Interviewer: How does a small helical binder cover a surface where exposed aromatic rings lie among charged side chains? That is the problem at this site on a GCN5-related N-acetyltransferase from Marinomonas.

The target sequence is: MGDIDFQLLALRKENKADMLFIKNLYYMSRTAEMATVPWSFSDKKFFLKKQFTLQKKHFDKVYPQAIKQLVLYQGQPIGRLYTAVNEKNKDWHLIDITLLPEHCGLGIGRYLITQLINKVSSKKAKLTLYVHSRNPAYQLYVDMGFEKIGDKEGYYHMQNNCLESRALPYHIC

The starting minibinder, 79 residues long, is: GAKEMAARIKKIVDFLKKNIPQTKELKKLYKEAAKLFKEFDKLEEDEEQEEVLEEIEETLEEIIVEIFFAKGGNRKYFQ

Folding the sequences together gives this model.
Amino acid sequence: MGDIDFQLLALRKENKADMLFIKNLYYMSRTAEMATVPWSFSDKKFFLKKQFTLQKKHFDKVYPQAIKQLVLYQGQPIGRLYTAVNEKNKDWHLIDITLLPEHCGLGIGRYLITQLINKVSSKKAKLTLYVHSRNPAYQLYVDMGFEKIGDKEGYYHMQNNCLESRALPYHIC
Amino acid sequence: GAKEMAARIKKIVDFLKKNIPQTKELKKLYKEAAKLFKEFDKLEEDEEQEEVLEEIEETLEEIIVEIFFAKGGNRKYFQ
Repeated sequence: MGDIDFQLLALRKENKADMLFIKNLYYMSRTAEMATVPWSFSDKKFFLKKQFTLQKKHFDKVYPQAIKQLVLYQGQPIGRLYTAVNEKNKDWHLIDITLLPEHCGLGIGRYLITQLINKVSSKKAKLTLYVHSRNPAYQLYVDMGFEKIGDKEGYYHMQNNCLESRALPYHIC
Repeated sequence: GAKEMAARIKKIVDFLKKNIPQTKELKKLYKEAAKLFKEFDKLEEDEEQEEVLEEIEETLEEIIVEIFFAKGGNRKYFQ
């Protein structure tokens, strides 16, 4: 089923009660990738648990003032959207956007990033992100107006000047 | 036990090393991991094995951070 009513999407602040959902979101978002890994179920579980814990610690350390939001559809959690604002120059940074697998490929991710670009534009600021060079999302970010401003050992630092509204989305996770 | 956990981590590290492009920092971490696995294999006493296992786990954690979370980027794909 592919029809999404974007008016039914909402954002709300993450709280402690959401941690079970956030953990499940991490595991489910990695299911397809892990299916091809030749490890036992136990070893896959060990690895994913380690990854989840480390990502949380890493984000908390690097982005202590992160704006952590859940993505809701019809009031139900379907993903997360993490951003931060640079206190010196007021530019915004997209830390992470992750959706449950059944909500990928329906244009939701592109819609959310478009809304973020429009919000950042209204504040006369720029929006940055990091994307791994082998991540297929790289081209989608280019199509949305992001330009590479740095390259370090496989990660692209990308920036959108947020100069105009983006068209409503087609398929993006 | 420590022996089983070290073997598990070695399997994971070997897979990551083979399947993920290596940065300068990753190359350093893989060298450290290899050194620790050799040190672990020489040990017979449980307490010494547990101490080296802790270093092995820390090195795995650094490898995971470097591959998947450096620069606060988006989630990486294995593919």

Designer: It has to bury the rings while leaving the charges with partners or water. Every structure and binding effect we discuss is computed, not measured. Each round is compared with the reference, the best design so far, which changes only when a variant outperforms it.

Interviewer: What happens with binder Ala70 to Gly?

Designer: It outperforms the start in silico and becomes the reference. This loop alanine only grazes target His58, and glycine makes no lasting contact. The contacts don't explain the gain, though glycine may let the loop turn more easily.

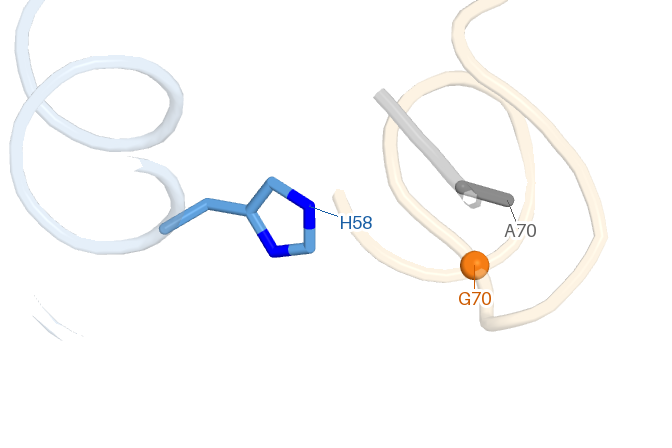
Ala70 to Gly beside target His58, with the old side chain gray, the new residue orange and the target blue. The close-ups each come from a single predicted structure, whose polar contacts are dashed; the description keeps to bonds found in a majority of the models.

Interviewer: And Phe15 to Glu, in the first helix?

Designer: That is computed to be strongly unfavorable. Phenylalanine covers target Val37, Pro38 and Trp39, whereas glutamate keeps only Pro38, and the binder sits differently. A carboxylate probably suits this nonpolar patch poorly.

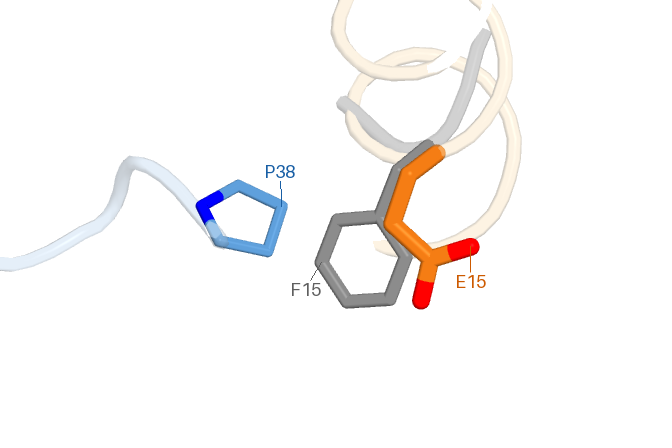
Phe15 to Glu near target Pro38, with the old binder overlaid on the new pose.

Interviewer: What about Arg8 to Val, Lys11 to Leu, Glu57 to Pro and Ile64 to Val together?

Designer: They underperform heavily in silico, and the binder cannot be placed reliably. In the reference, the three charged residues form salt bridges with target Asp43 or Lys50, while Ile64 meets target Phe47, Gln51 and Leu54. Proline may also disrupt the third helix, but no single substitution can be blamed.

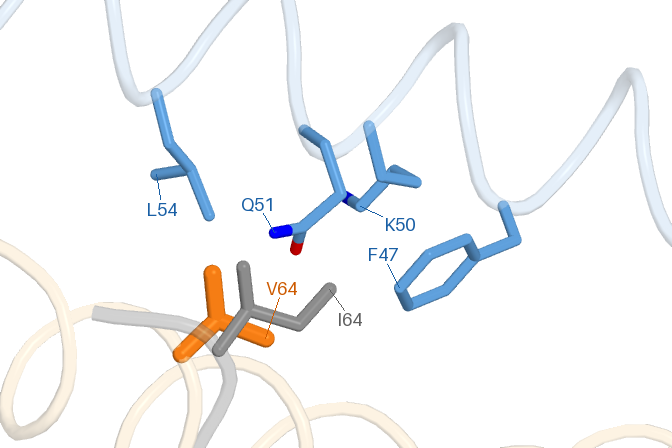
Ile64 to Val among target Phe47, Lys50, Gln51 and Leu54.

Interviewer: How does Gly73 to Val fare?

Designer: It is computed to be neutral, so glycine stays. Valine reaches from the loop to target Tyr130 and Tyr155, where glycine has no steady partner, but the added contact brings no predicted benefit.

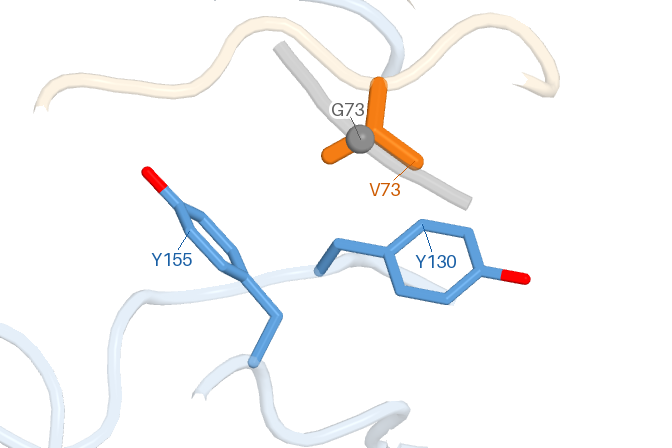
Gly73 to Val near target Tyr130 and Tyr155, with the old binder overlaid on the new pose.

Interviewer: And Glu61 to Gln, in the third helix?

Designer: It underperforms by a wide margin in silico. Glutamine still touches target Leu54, but the salt bridge to target Lys50 disappears and the binder shifts. Since the two side chains are similar in size, the lost charge is the likely cause.

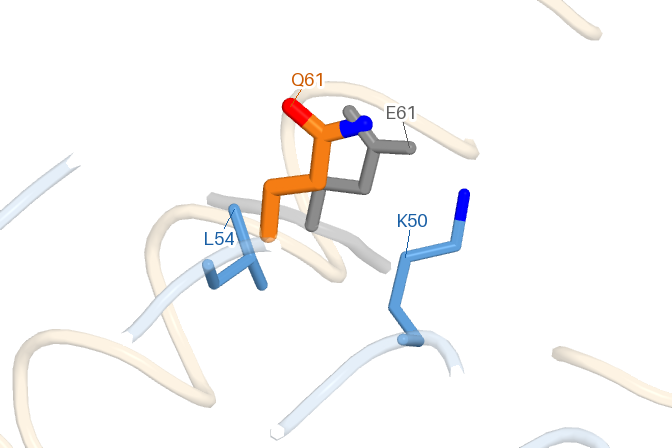
Glu61 to Gln beside target Lys50 and Leu54.

Interviewer: What comes of Arg8 to Ala, Ile12 to Leu, Phe68 to Tyr and Phe78 to Tyr?

Designer: The set is computed to be very unfavorable, with no dependable placement of the binder. Each original residue touches target Phe46 or Phe47. Changing shapes and adding hydroxyls could disturb that nonpolar cluster, though the effects cannot be separated.

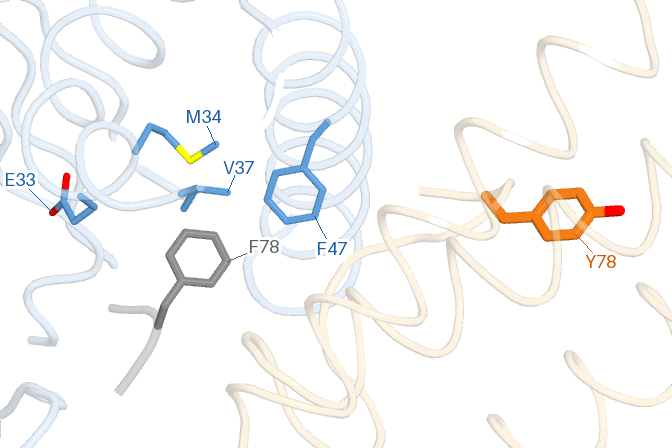
Phe78 to Tyr near target Glu33, Met34, Val37 and Phe47, with the variant overlaid on the earlier pose.

Interviewer: What about Arg8 to Asn alone?

Designer: It underperforms in silico. From the first helix, arginine hydrogen-bonds to target Ser42, pairs with Asp43 and lies against Phe46. Asparagine engages only Asp43, through a hydrogen bond and close contact, which suggests that arginine's reach and charge are useful.

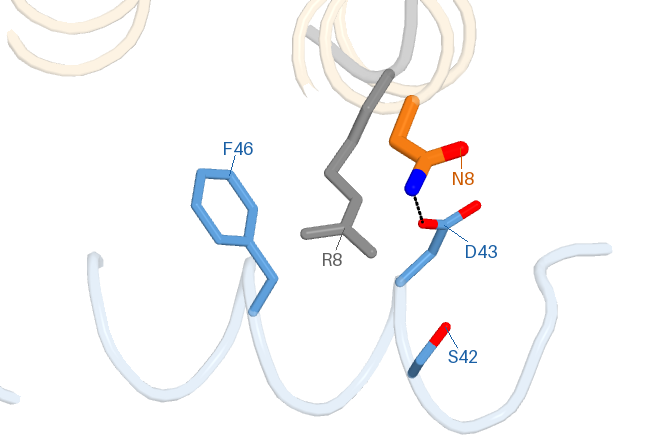
Arg8 to Asn beside target Ser42, Asp43 and Phe46.

Interviewer: And Leu16 to Phe with Gly73 to Ile?

Designer: The pair is computed to be favorable, and both join the reference. Phe16 keeps leucine's contact with target Phe47 and adds Trp39, while Ile73 reaches target Tyr130 and Tyr155. Valine reaches those tyrosines without benefit, which hints at a role for Phe16, but neither substitution is isolated.

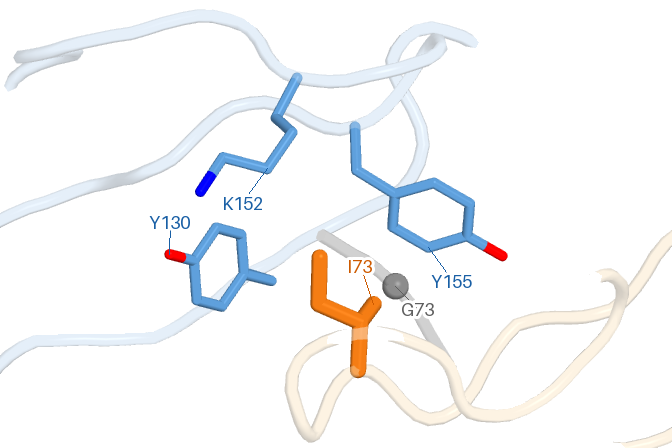
Gly73 to Ile near target Tyr130, Lys152 and Tyr155, with the old binder overlaid on the new pose.

Interviewer: How about Ile64 to Leu, Phe68 to Leu, Lys71 to Met and Phe78 to Arg?

Designer: This round underperforms severely in silico. The binder adopts another pose, with positions 64 and 68 leaving target Phe47 for Val37 and Glu33, respectively. Met71 also changes partners, and Arg78 only brushes target Ile97. Together they seem to undo the original hydrophobic fit.

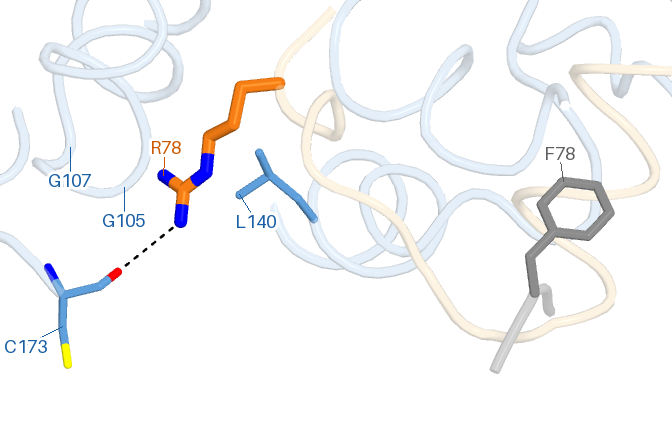
Phe78 to Arg with target Gly105, Gly107, Leu140 and Cys173, the old binder overlaid on the new pose.

Interviewer: What does Glu61 to Asp do?

Designer: It comes out about level in silico, so glutamate remains. Aspartate preserves both the salt bridge to target Lys50 and the contact with Leu54. Set beside glutamine, this suggests that charge matters more than length here.

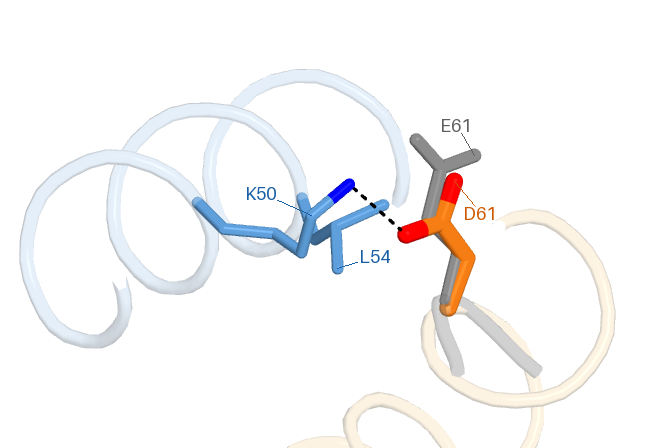
Glu61 to Asp beside target Lys50 and Leu54.

Interviewer: And Tyr77 to Pro, in the loop?

Designer: It roughly matches the reference in silico and is not adopted. A backbone hydrogen bond to target Glu33 gives way to a glancing contact with target Tyr155, so that bond appears dispensable.

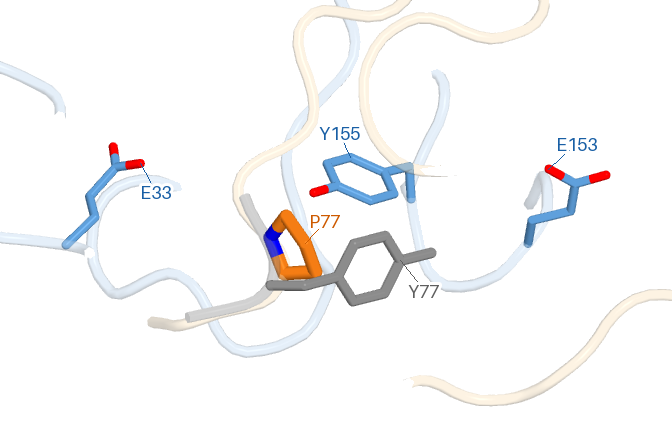
Tyr77 to Pro near target Glu33, Glu153 and Tyr155.

Interviewer: What if Tyr77 to Pro comes with Lys11 to Met, Glu25 to Lys and Lys71 to Asp?

Designer: That combination outperforms in silico, and all four carry forward. Met11 gives up a salt bridge to target Asp43 but rests against it and Trp39. Lys25 has no steady target partner. Asp71 replaces a positive charge beside target Lys152, plausibly easing repulsion. Proline alone is neutral, so the others probably contribute, in unknown shares.

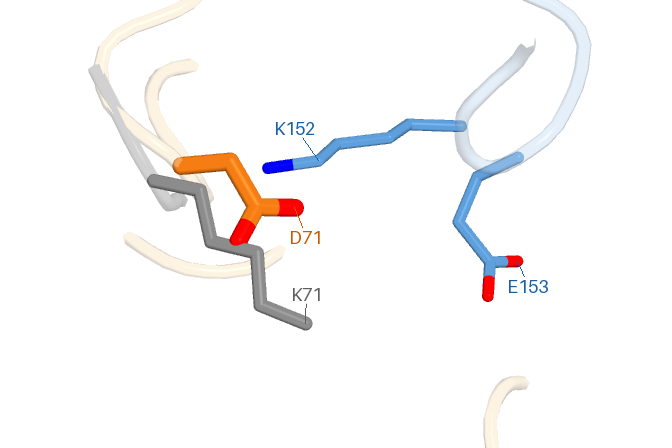
Lys71 to Asp beside target Lys152 and Glu153.

Interviewer: What about Phe16 to Met, Arg75 to Pro, Lys76 to Arg and Phe78 to Gln?

Designer: They are computed to be highly unfavorable. The binder shifts, and Met16 keeps target Phe47 but loses Trp39. The altered loop residues give up backbone hydrogen bonds to target Arg30 and Tyr155, a salt bridge to Glu33 and contact with Val37. Any of these losses could matter.

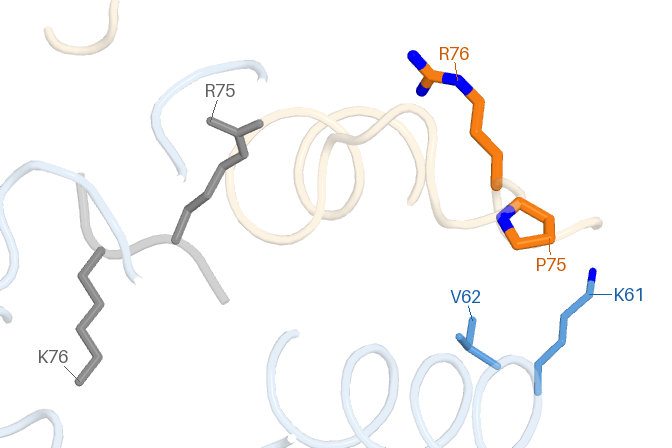
Arg75 to Pro and Lys76 to Arg with target Lys61 and Val62, the old binder overlaid on the new pose.

Interviewer: And Phe16 to Leu, Phe69 to Leu, Asp71 to Trp and Lys76 to Arg?

Designer: The variant underperforms in silico. Leu16 loses target Trp39, and Leu69 loses target Gln51, His58 and Phe59. Arg76 sits near the like charge of target Arg30 instead of pairing with Glu33. Trp71 adds target Tyr130 and Tyr155, apparently without making up the difference.

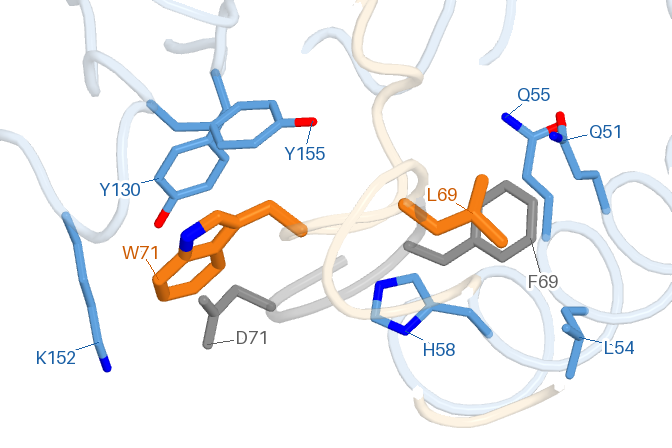
Phe69 to Leu and Asp71 to Trp among target Gln51, Leu54, Gln55, His58, Tyr130, Lys152 and Tyr155.

Interviewer: How does Ile64 to Arg fare?

Designer: It is computed to be sharply unfavorable, leaving the binder's position uncertain. Isoleucine nestles among target Phe47, Lys50, Gln51 and Leu54. A long cation would probably be crowded there and repelled by the lysine.

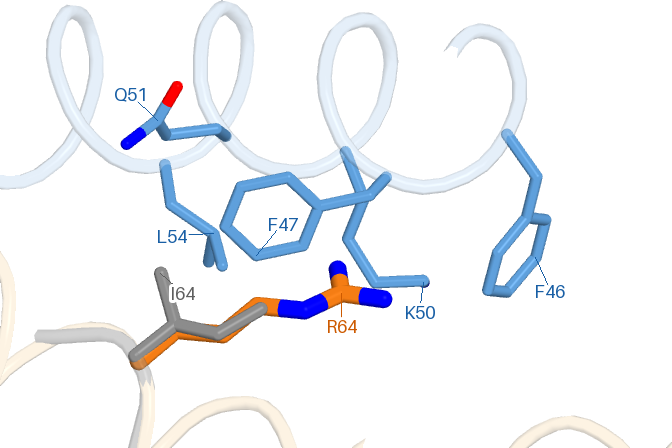
Ile64 to Arg near target Phe46, Phe47, Lys50, Gln51 and Leu54, with the variant overlaid on the earlier pose.

Interviewer: And Phe16 to Gly with Asn74 to Ser?

Designer: The pair underperforms in silico. Glycine abandons target Trp39 and Phe47 and may loosen the first helix. Serine keeps the loop's hydrogen bonds to target Arg30 and Gln55 but loses the bond to Asp96 and contact with Phe59. Either could be responsible.

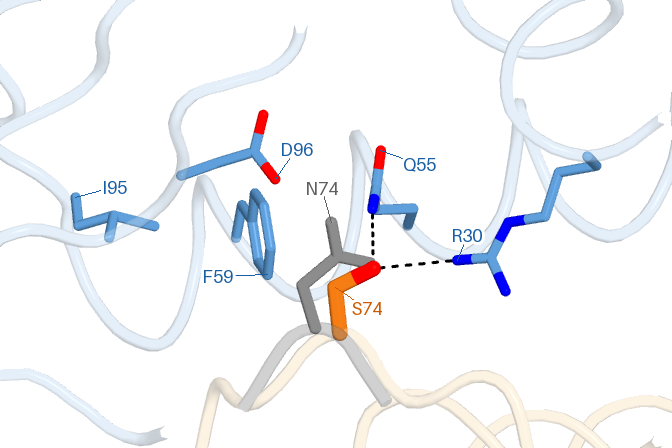
Asn74 to Ser among target Arg30, Gln55, Phe59, Ile95 and Asp96.

Interviewer: Which design is best overall?

Designer: The one from round twelve, which far outperforms the start in silico and has a confidently predicted interface. It carries Met11, Phe16, Lys25, Gly70, Asp71, Ile73 and Pro77.

Its sequence is: GAKEMAARIKMIVDFFKKNIPQTKKLKKLYKEAAKLFKEFDKLEEDEEQEEVLEEIEETLEEIIVEIFFGDGINRKPFQ

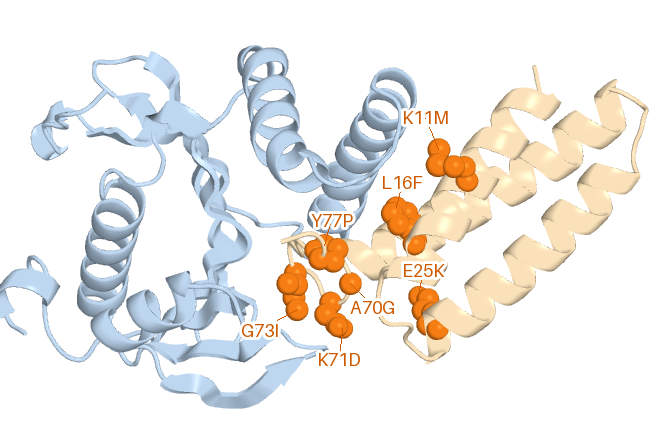
The final complex, with the target pale blue, the binder pale orange and side chains that differ from the start as orange spheres.

Interviewer: So what does this target want from a binder?

Designer: The predictions favor a hydrophobic face over target Trp39, Phe46, Phe47 and Leu54. On the binder, that means an aromatic ring at 15 and a branched nonpolar residue at 64, with Ile12, Phe16, Phe68 and Phe69 supported only by combined substitutions. Around that face, they favor an acid at 61 for target Lys50 and arginine at 8 for target Asp43. More tentatively, they favor a loop that turns at Gly70 and keeps the polar contacts of Asn74, Arg75 and Lys76. They disfavor putting charge into the nonpolar face, as with Glu15 or Arg64, neutralizing position 61, or shortening Arg8 to a neutral residue.